User: The target is a DNA alkylation repair enzyme: MANQIISDIRQALIDSADEKTKAGSDRYHKPGEAPKVHGVRMGEVSKIGKYGLQQIKHLPKQKIFDLCEELWKSGYLEEAVIACTWAESLHKQFEPADFKIFEHWVYDYLTNWADTDTLCNHTIGEFVMMYPEYISELKKWAKSEKRLVRRAAAVTLIIPARKGMFLKDVFEIADILLLDKDDLVQKGYGWVLKAASMSESTAASKKADPEIRKKHLNAVFNYVMSKKSVMPRTAFRYAIEKMPADLRAEAMKK

The starting binder is a nanobody, with residues numbered sequentially along each chain: AVQLQASGGGFVQPGGSLRLSCAASGFTDSIKAMGWFRQAPGKEREFVSYIHVFLGMAYYEDSVKGRFTISRDNSKNTVYLQMNSLRAEDTATYYCAARHRSPTKRFEFGYWGQGTQVTVSS

This is the structural model for those sequences.
Amino acid sequence: MANQIISDIRQALIDSADEKTKAGSDRYHKPGEAPKVHGVRMGEVSKIGKYGLQQIKHLPKQKIFDLCEELWKSGYLEEAVIACTWAESLHKQFEPADFKIFEHWVYDYLTNWADTDTLCNHTIGEFVMMYPEYISELKKWAKSEKRLVRRAAAVTLIIPARKGMFLKDVFEIADILLLDKDDLVQKGYGWVLKAASMSESTAASKKADPEIRKKHLNAVFNYVMSKKSVMPRTAFRYAIEKMPADLRAEAMKK
Amino acid sequence: AVQLQASGGGFVQPGGSLRLSCAASGFTDSIKAMGWFRQAPGKEREFVSYIHVFLGMAYYEDSVKGRFTISRDNSKNTVYLQMNSLRAEDTATYYCAARHRSPTKRFEFGYWGQGTQVTVSS
């Protein structure tokens, strides 16, 4: 039964592939960094994943995680997306011990920014909102020799930061990554700073509030200005991208 | 070790409907997909539709999408092709096919029925 679902998923992916999608898949990545793909449009990948989930959703959490791992092992982006969809569907059953599984996937299976962001933004982002004590482990990821693990440390906090959560931890992770020379890492921590600057709410107050937005905006602006002399241009430009024009102009001044 | 029996072909006027059926027998427990291909005289065999047995997903060739519907009766190991709004260009021998193993290429099927004739004439 478990082996059958993986082979059925792969059959559906092969049958849904098209050459136009496959040929266009690498234009969003630097040469040599493009993901391995079947060539399936993401709408179809999502549909295949949902149909597969209906067949296995009654299984124990651990068996579903084992199936997710089999998908990750292939190295195909579409299979990683499906694995993330299945893992995220179990969010109500997440337990602290599950972090070890997600960490294993981060260290052992990430090969590009697309699979990194897919896993980290939603699945692991949801996990750390439930179990904030694991944010200290993200700070260890930020010191990894592996560029995608360092990116994962930052992009895991994008959705929480957009919700006004964990602002201090966002700055601490940005501090660890501040002088990173890797383009993907710079874009990653710049992106989470941008997300924090856009937040109009807090964990306690979910309703959008212009005064909360102003507070978070000013905190991020002050942070990036305090680091301006050393922060890489890529990260700096990402962080200020959605700020009001007057603040962007101030930030860009010599 | 899988036999496929197609039926339901016939003559119909343009705009009409037909329902094809394909019953599978033999070692049917491991069938992964069943579907339909067609071949007009002097032309190559072309994909029409198939249904993935376990996932329940259906696939259609673009020219038949919205007009043809494939379905499966699990209790009878039978697939059906409901063909509506038939056109002259749908005239062909329709072959039922089954897949026992995961494919290495698109539309790779290992078992084939005899075929049933569909003729759409004004």
């Amino acid at each position: 039964m478990a082996n059958q679902i993986i082979s059925d998923i792969r059959q559906a992916l092969i049958d849904s592939a098209d050459e136009k999608t496959k040929a266009g898949s690498d234009r969003y990545h630097k040469p040599g960094e493009a993901p391995k793909v079947h060539g399936v449009r993401m709408g179809e990948v999502s549909k295949i994943g949902k149909y597969g989930l209906q067949q296995i959703k009654h299984l124990p959490k651990q068996k579903i995680f084992d199936l997710c791992e089999e998908l990750w092992k292939s190295g195909y982006l579409e299979e990683a997306v499906i694995a993330c969809t299945w893992a995220e569907s179990l969010h109500k059953q997440f337990e602290p011990a599950d972090f070890k599984i997600f960490e294993h996937w981060v260290y052992d299976y990430l090969t590009n920014w697309a699979d990194t962001d897919t896993l980290c933004n939603h699945t692991i982002g949801e996990f750390v909102m439930m179990y904030p004590e694991y944010i200290s482990e993200l700070k260890k990821w930020a010191k990894s020799e592996k560029r995608l693990v360092r990116r994962a440390a930052a992009v895991t906090l994008i959705i929480p930061a957009r919700k006004g959560m964990f602002l201090k931890d966002v700055f601490e992770i940005a501090d660890i990554l501040l002088l990173d020379k890797d383009d993907l890492v710079q874009k990653g921590y710049g992106w989470v700073l941008k997300a924090a600057s856009m937040s109009e709410s807090t964990a306690a107050s979910k309703k959008a509030d212009p005064e909360i937005r102003k507070k978070h905006l000013n905190a991020v602006f002050n942070y990036v200005m305090s680091k301006k002399s050393v922060m890489p241009r890529t990260a700096f430009r990402y962080a200020i991208e959605k700020m009001p024009a007057d603040l962007r102009a101030e930030a860009m001044k010599k | 070790a899988v036999q496929l029996q197609a039926s339901g072909g016939g003559f119909v006027q343009p705009g009409g409907s037909l329902r094809l059926s394909c019953a599978a027998s033999g070692f049917t427990d491991s069938i992964k997909a069943m579907g339909w291909f067609r071949q007009a005289p002097g032309k190559e065999r072309e994909f029409v539709s198939y249904i993935h047995v376990f996932l329940g997903m259906a696939y259609y060739e673009d020219s038949v999408k919205g007009r043809f519907t494939i379905s499966r009766d699990n209790s009878k190991n039978t697939v059906y092709l409901q063909m509506n709004s038939l056109r002259a260009e749908d005239t062909a021998t329709y072959y039922c096919a089954a897949r026992h193993r995961s494919p290495t290429k698109r539309f790779e099927f290992g078992y084939w029925g005899q075929g049933t004739q569909v003729t759409v004439s004004s």

Model: Every structure here, and every gain, loss or tie in binding, is computed rather than measured.

User: Binder R99, in CDR3, forms a salt bridge with target D15 and both touches and hydrogen-bonds to target Q11. If R99F were the only difference from the starting baseline, would binding remain the same?

Model: No, it is predicted to decrease, and no reliable binding pose emerges. Phenylalanine has neither a charge nor a side-chain hydrogen-bond donor, so losing those polar links is the likely cost. The baseline, meaning the best design so far, keeps R99.

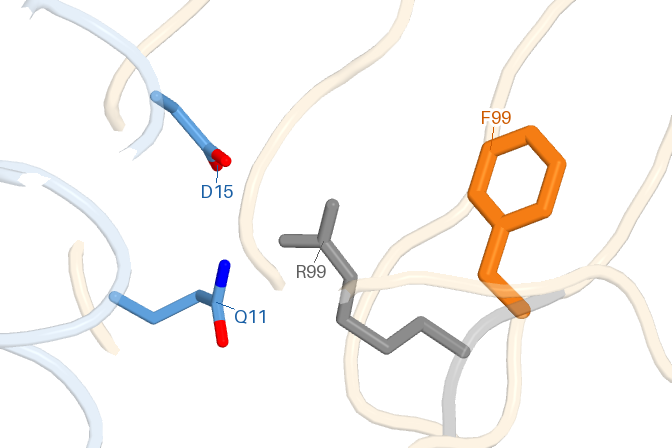
R99F, with the old side chain in gray, the new one in orange, and target Q11 and D15 in blue. The close-ups each come from a single predicted structure, whose polar contacts are dashed; some don't hold up in repeat predictions, and the text doesn't count them.

User: Binder M57, in CDR2, rests against target K47, I48 and Y51. Does M57N improve binding?

Model: No, it makes predicted binding worse, so the baseline stands. The variant's placement is uncertain, but asparagine is probably too short and polar for this largely nonpolar patch of helix.

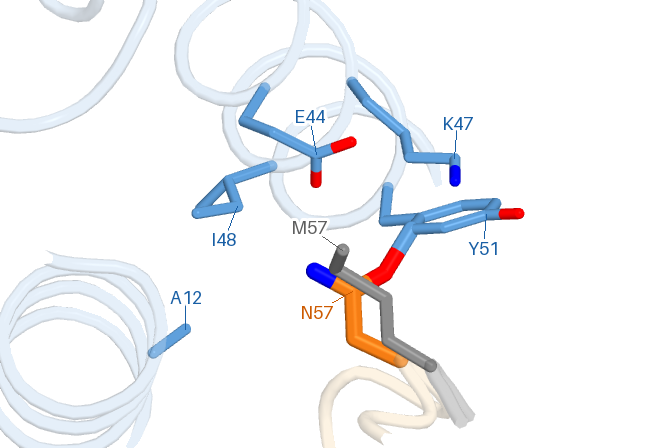
M57N beside target K47, I48 and Y51.

User: Binder L55, also in CDR2, touches target D8 and Y51. Choose one label for L55G combined with that same M57N: beneficial, detrimental, or neutral.

Model: Detrimental in the prediction, and neither mutation is kept. There is no dependable structure to inspect. Glycine removes another nonpolar side chain, but M57N already loses alone, so the effect of L55G is unclear.

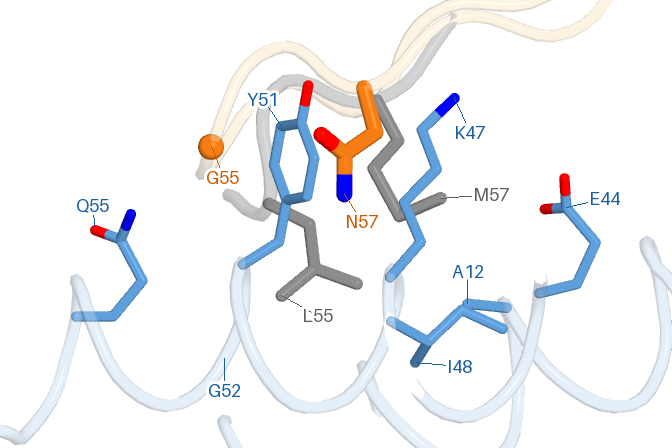
L55G and M57N overlaid on the baseline pose, near target K47, I48, Y51 and Q55.

User: Binder R106, in CDR3, lies against target D15 and hydrogen-bonds to the target backbone at D15 and A17. Does R106Y, together with M57F at the target's Y51 patch, disrupt association?

Model: Yes, modelled association is disrupted, leaving the baseline unchanged. No clear pose is found. Tyrosine may fail to replace arginine's hydrogen bonds, or phenylalanine may fit less well than flexible methionine.

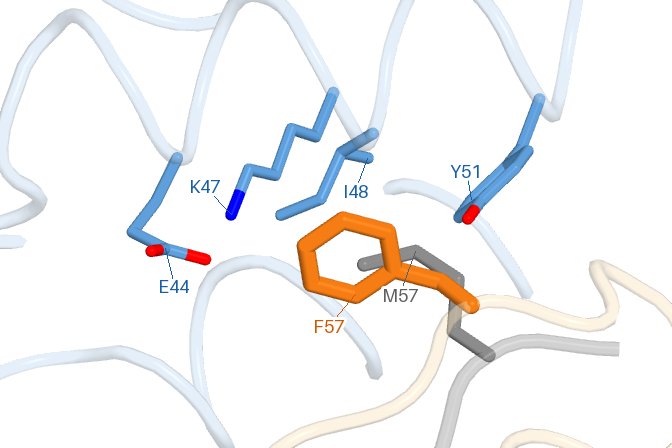
M57F beside target E44, K47, I48 and Y51.

User: Binder H52, in CDR2, contacts target D8 and Q11, hydrogen-bonding to the latter. Does H52D, with L55V beside target D8 and Y51, make this a better binder?

Model: No, a worse one by prediction, and both are dropped. The bound arrangement is unresolved. Aspartate may be repelled by target D8, while valine shortens the reach toward target Y51.

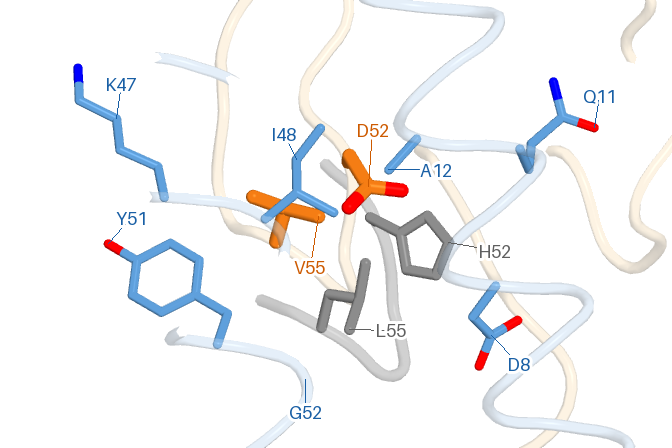
H52D and L55V near target D8, Q11 and Y51.

User: Binder K32, in CDR1, hydrogen-bonds to target S7 and forms a salt bridge with target D8. Is K32S, paired with M57Y at the target's Y51 patch, likely to be harmful?

Model: No, it is predicted to be about neutral, so the baseline stays. Binder S32 has no stable contact, while Y57 keeps methionine's partners and adds a hydrogen bond to target E44. Elsewhere, binder L55 reaches target I9, binder R101 touches target Q4 and pairs with D8, and binder P103 leaves target Q11. These gains and losses may cancel.

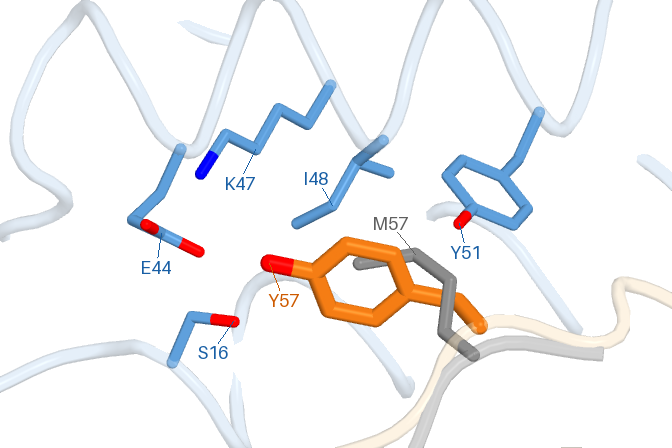
M57Y near target E44, K47, I48 and Y51.

User: Binder G56 only grazes target Y51, while binder R99 holds target Q11 and D15. If G56V and R99A were the only differences from the baseline, would binding remain the same?

Model: No, it is expected to decrease, and neither is carried forward. The pose is unreliable. As with R99F, the charge facing target D15 is removed, a plausible cause, though valine could also strain the CDR2 turn.

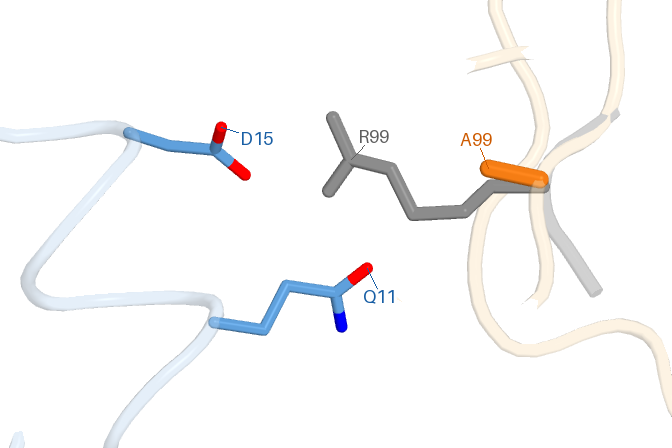
R99A overlaid on the baseline pose, with target Q11 and D15.

User: Binder F54, in CDR2, sits against target M1, I5, D8 and Q55, and binder K32 still engages target S7 and D8. Does K32F with F54L improve binding?

Model: Yes, predicted binding improves greatly, and this variant becomes the baseline. Binder F32 lies across target D8 and Q11, while binder L54 meets target M1, Q4, I5 and D8. Binder L55, Y59 and R101 gain contacts with target I9, E44 and Q4, respectively. Binder Y50 loses target D15, and binder R99 stops leaning on target Q11.

A closer nonpolar fit along the target's first helix may outweigh the lost salt bridge, but neither mutation can be credited alone.

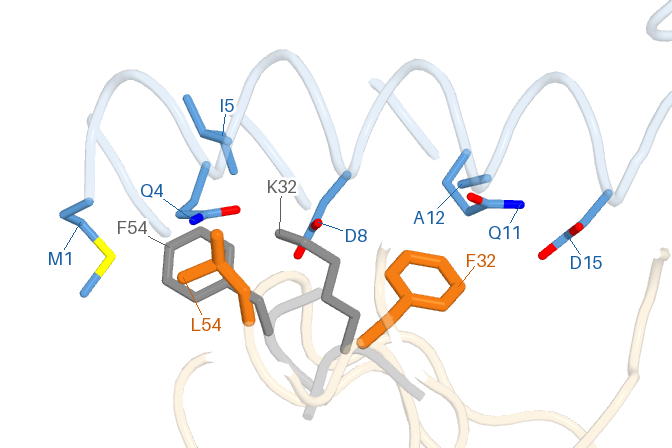
K32F and F54L near target M1, Q4, I5, D8 and Q11.

User: Binder F32 now covers target D8 and Q11, and binder R106 touches target D15. Is F32H with R106L beneficial, detrimental, or neutral?

Model: Strongly detrimental to computed binding, so both are discarded. Binder H32 keeps phenylalanine's partners and even hydrogen-bonds to target D8, but binder L106 makes no lasting contact. Binder L55 and R101 also lose their packing against target I9 and D8, respectively. The cost could come from removing arginine, burying a more polar ring, or both.

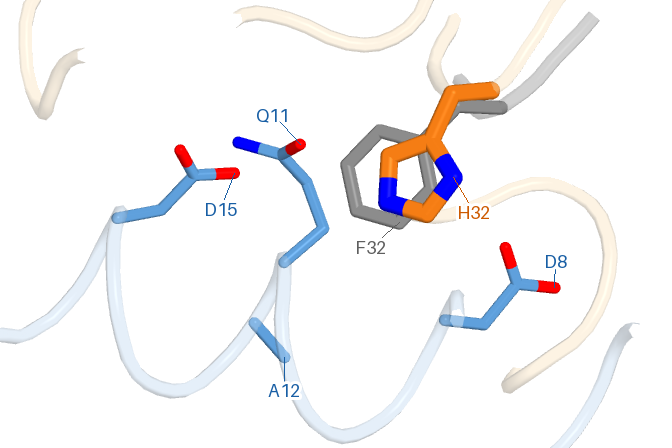
F32H beside target D8 and Q11.

User: In this baseline, binder H52 touches target A12. Binder L55 contacts target D8 and I9 and has a backbone hydrogen bond to target Q55. Does H52Y with L55I disrupt association?

Model: No, predicted association is promoted, and both join the baseline. Binder Y52 stays against target A12 and adds a hydrogen bond to target D15. Binder I55 retains leucine's contacts and also reaches target Y51. Tyrosine's longer reach and isoleucine's different branching may each help.

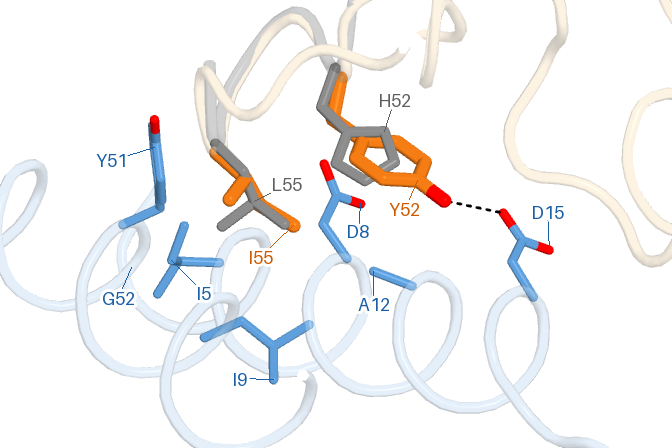
H52Y and L55I near target D8, I9, A12, D15 and Y51.

User: Binder P103, in CDR3, now has no consistent contact with the target. Does P103Q make this a better binder?

Model: Yes, it is predicted to, and Q103 enters the baseline. Glutamine makes no consistent contact either, so the contacts do not explain the gain.

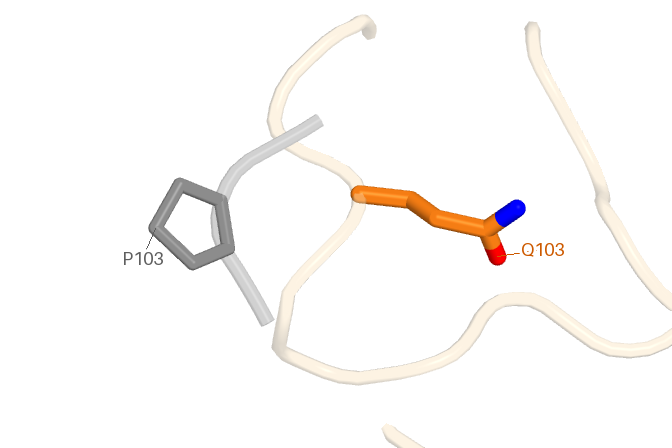
P103Q, with the previous binder overlaid on the new pose and no target residue near enough to draw.

User: Binder I55 touches target D8, I9 and Y51, and binder M57 touches target K47, I48 and Y51. Is I55T with M57I likely to be harmful?

Model: Yes, the predicted harm is large, and the baseline holds. No trustworthy pose results. Threonine brings a hydroxyl to a mostly nonpolar contact, and isoleucine lacks methionine's length and flexibility, so either could spoil the fit.

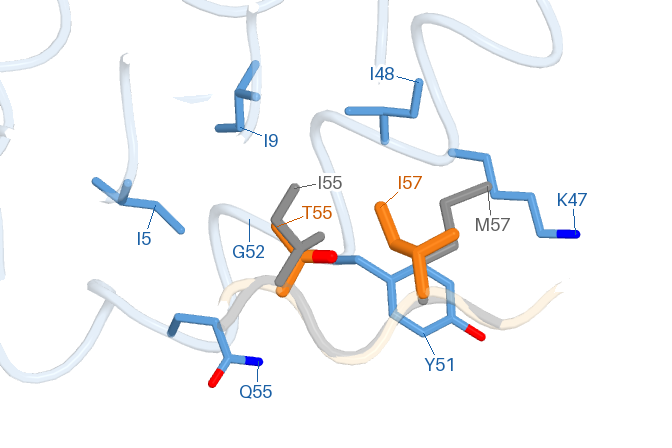
I55T and M57I overlaid on the baseline pose, near target I9, K47, I48 and Y51.

User: Binder M57 occupies that same patch, while binder E108, in CDR3, has no regular target partner. With only M57L and E108D changed, would binding remain the same?

Model: Yes, modelled binding stays about the same, and the baseline is retained. Binder L57 still meets target K47, I48 and Y51, and binder D108 remains unengaged, though binder Y59 loses its hydrogen bond to target S16. Leucine seems a reasonable nonpolar substitute here.

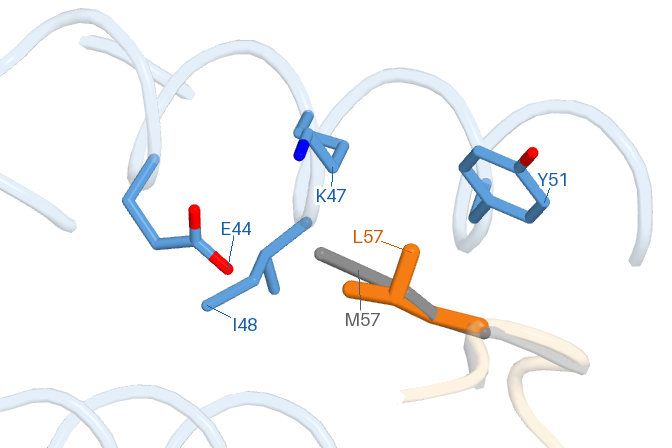
M57L beside target K47, I48 and Y51.

User: Binder F32 rests on target D8 and Q11, and binder I55 spans target D8, I9 and Y51. Does F32V with I55N improve binding?

Model: No, it makes predicted binding far worse, and neither is kept. The binder cannot be placed with confidence. Valine offers less surface than the ring, and asparagine is polar, so both mutations may weaken the packing.

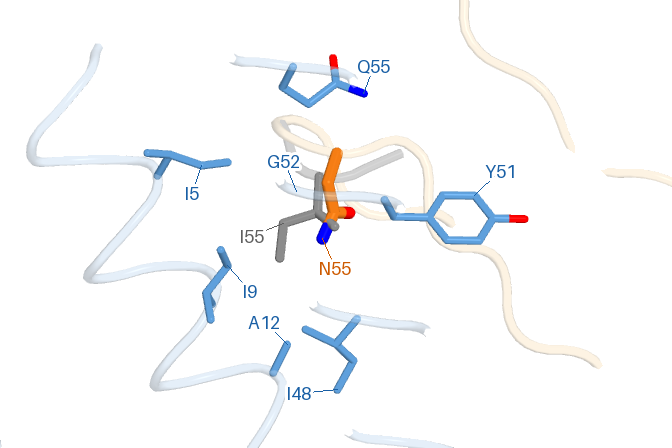
I55N overlaid on the baseline pose, near target I9, Y51 and Q55.

User: Which design is best overall?

Model: The one carrying K32F, H52Y, F54L, L55I and P103Q, which has a confidently modelled interface and is predicted to bind far better than the start: AVQLQASGGGFVQPGGSLRLSCAASGFTDSIFAMGWFRQAPGKEREFVSYIYVLIGMAYYEDSVKGRFTISRDNSKNTVYLQMNSLRAEDTATYYCAARHRSQTKRFEFGYWGQGTQVTVSS

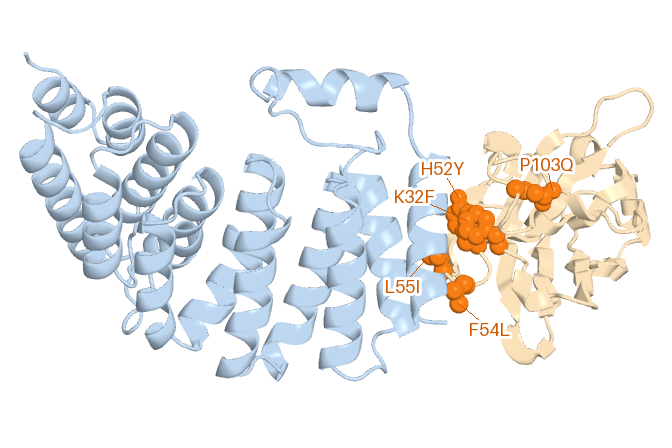
The final complex, with the target in pale blue, the binder in pale orange, and side chains that differ from the start as orange spheres.

User: What does this target want from a binder?

Model: The predictions favor nonpolar side chains against its helices. Binder F32 supplies a ring over target D8 and Q11, binder L54 covers target M1, Q4 and I5, and binder I55 bridges target I9 and Y51. Binder position 57 suits methionine against target K47, I48 and Y51, with leucine and tyrosine tolerated in the pairs tried.

They also favor polar partners around that core: binder Y52, R99 and R106 at target D15, binder R101 opposite target D8, and binder Y59 hydrogen-bonding to target S16 and E44. Glutamine is preferred to proline at binder position 103, for unclear reasons.

In the binder, the predictions argue against replacing R99 or putting asparagine at 57. Less certainly, because those mutations come in pairs, they disfavor small or polar residues at 55, an acid at 52, and giving up R106.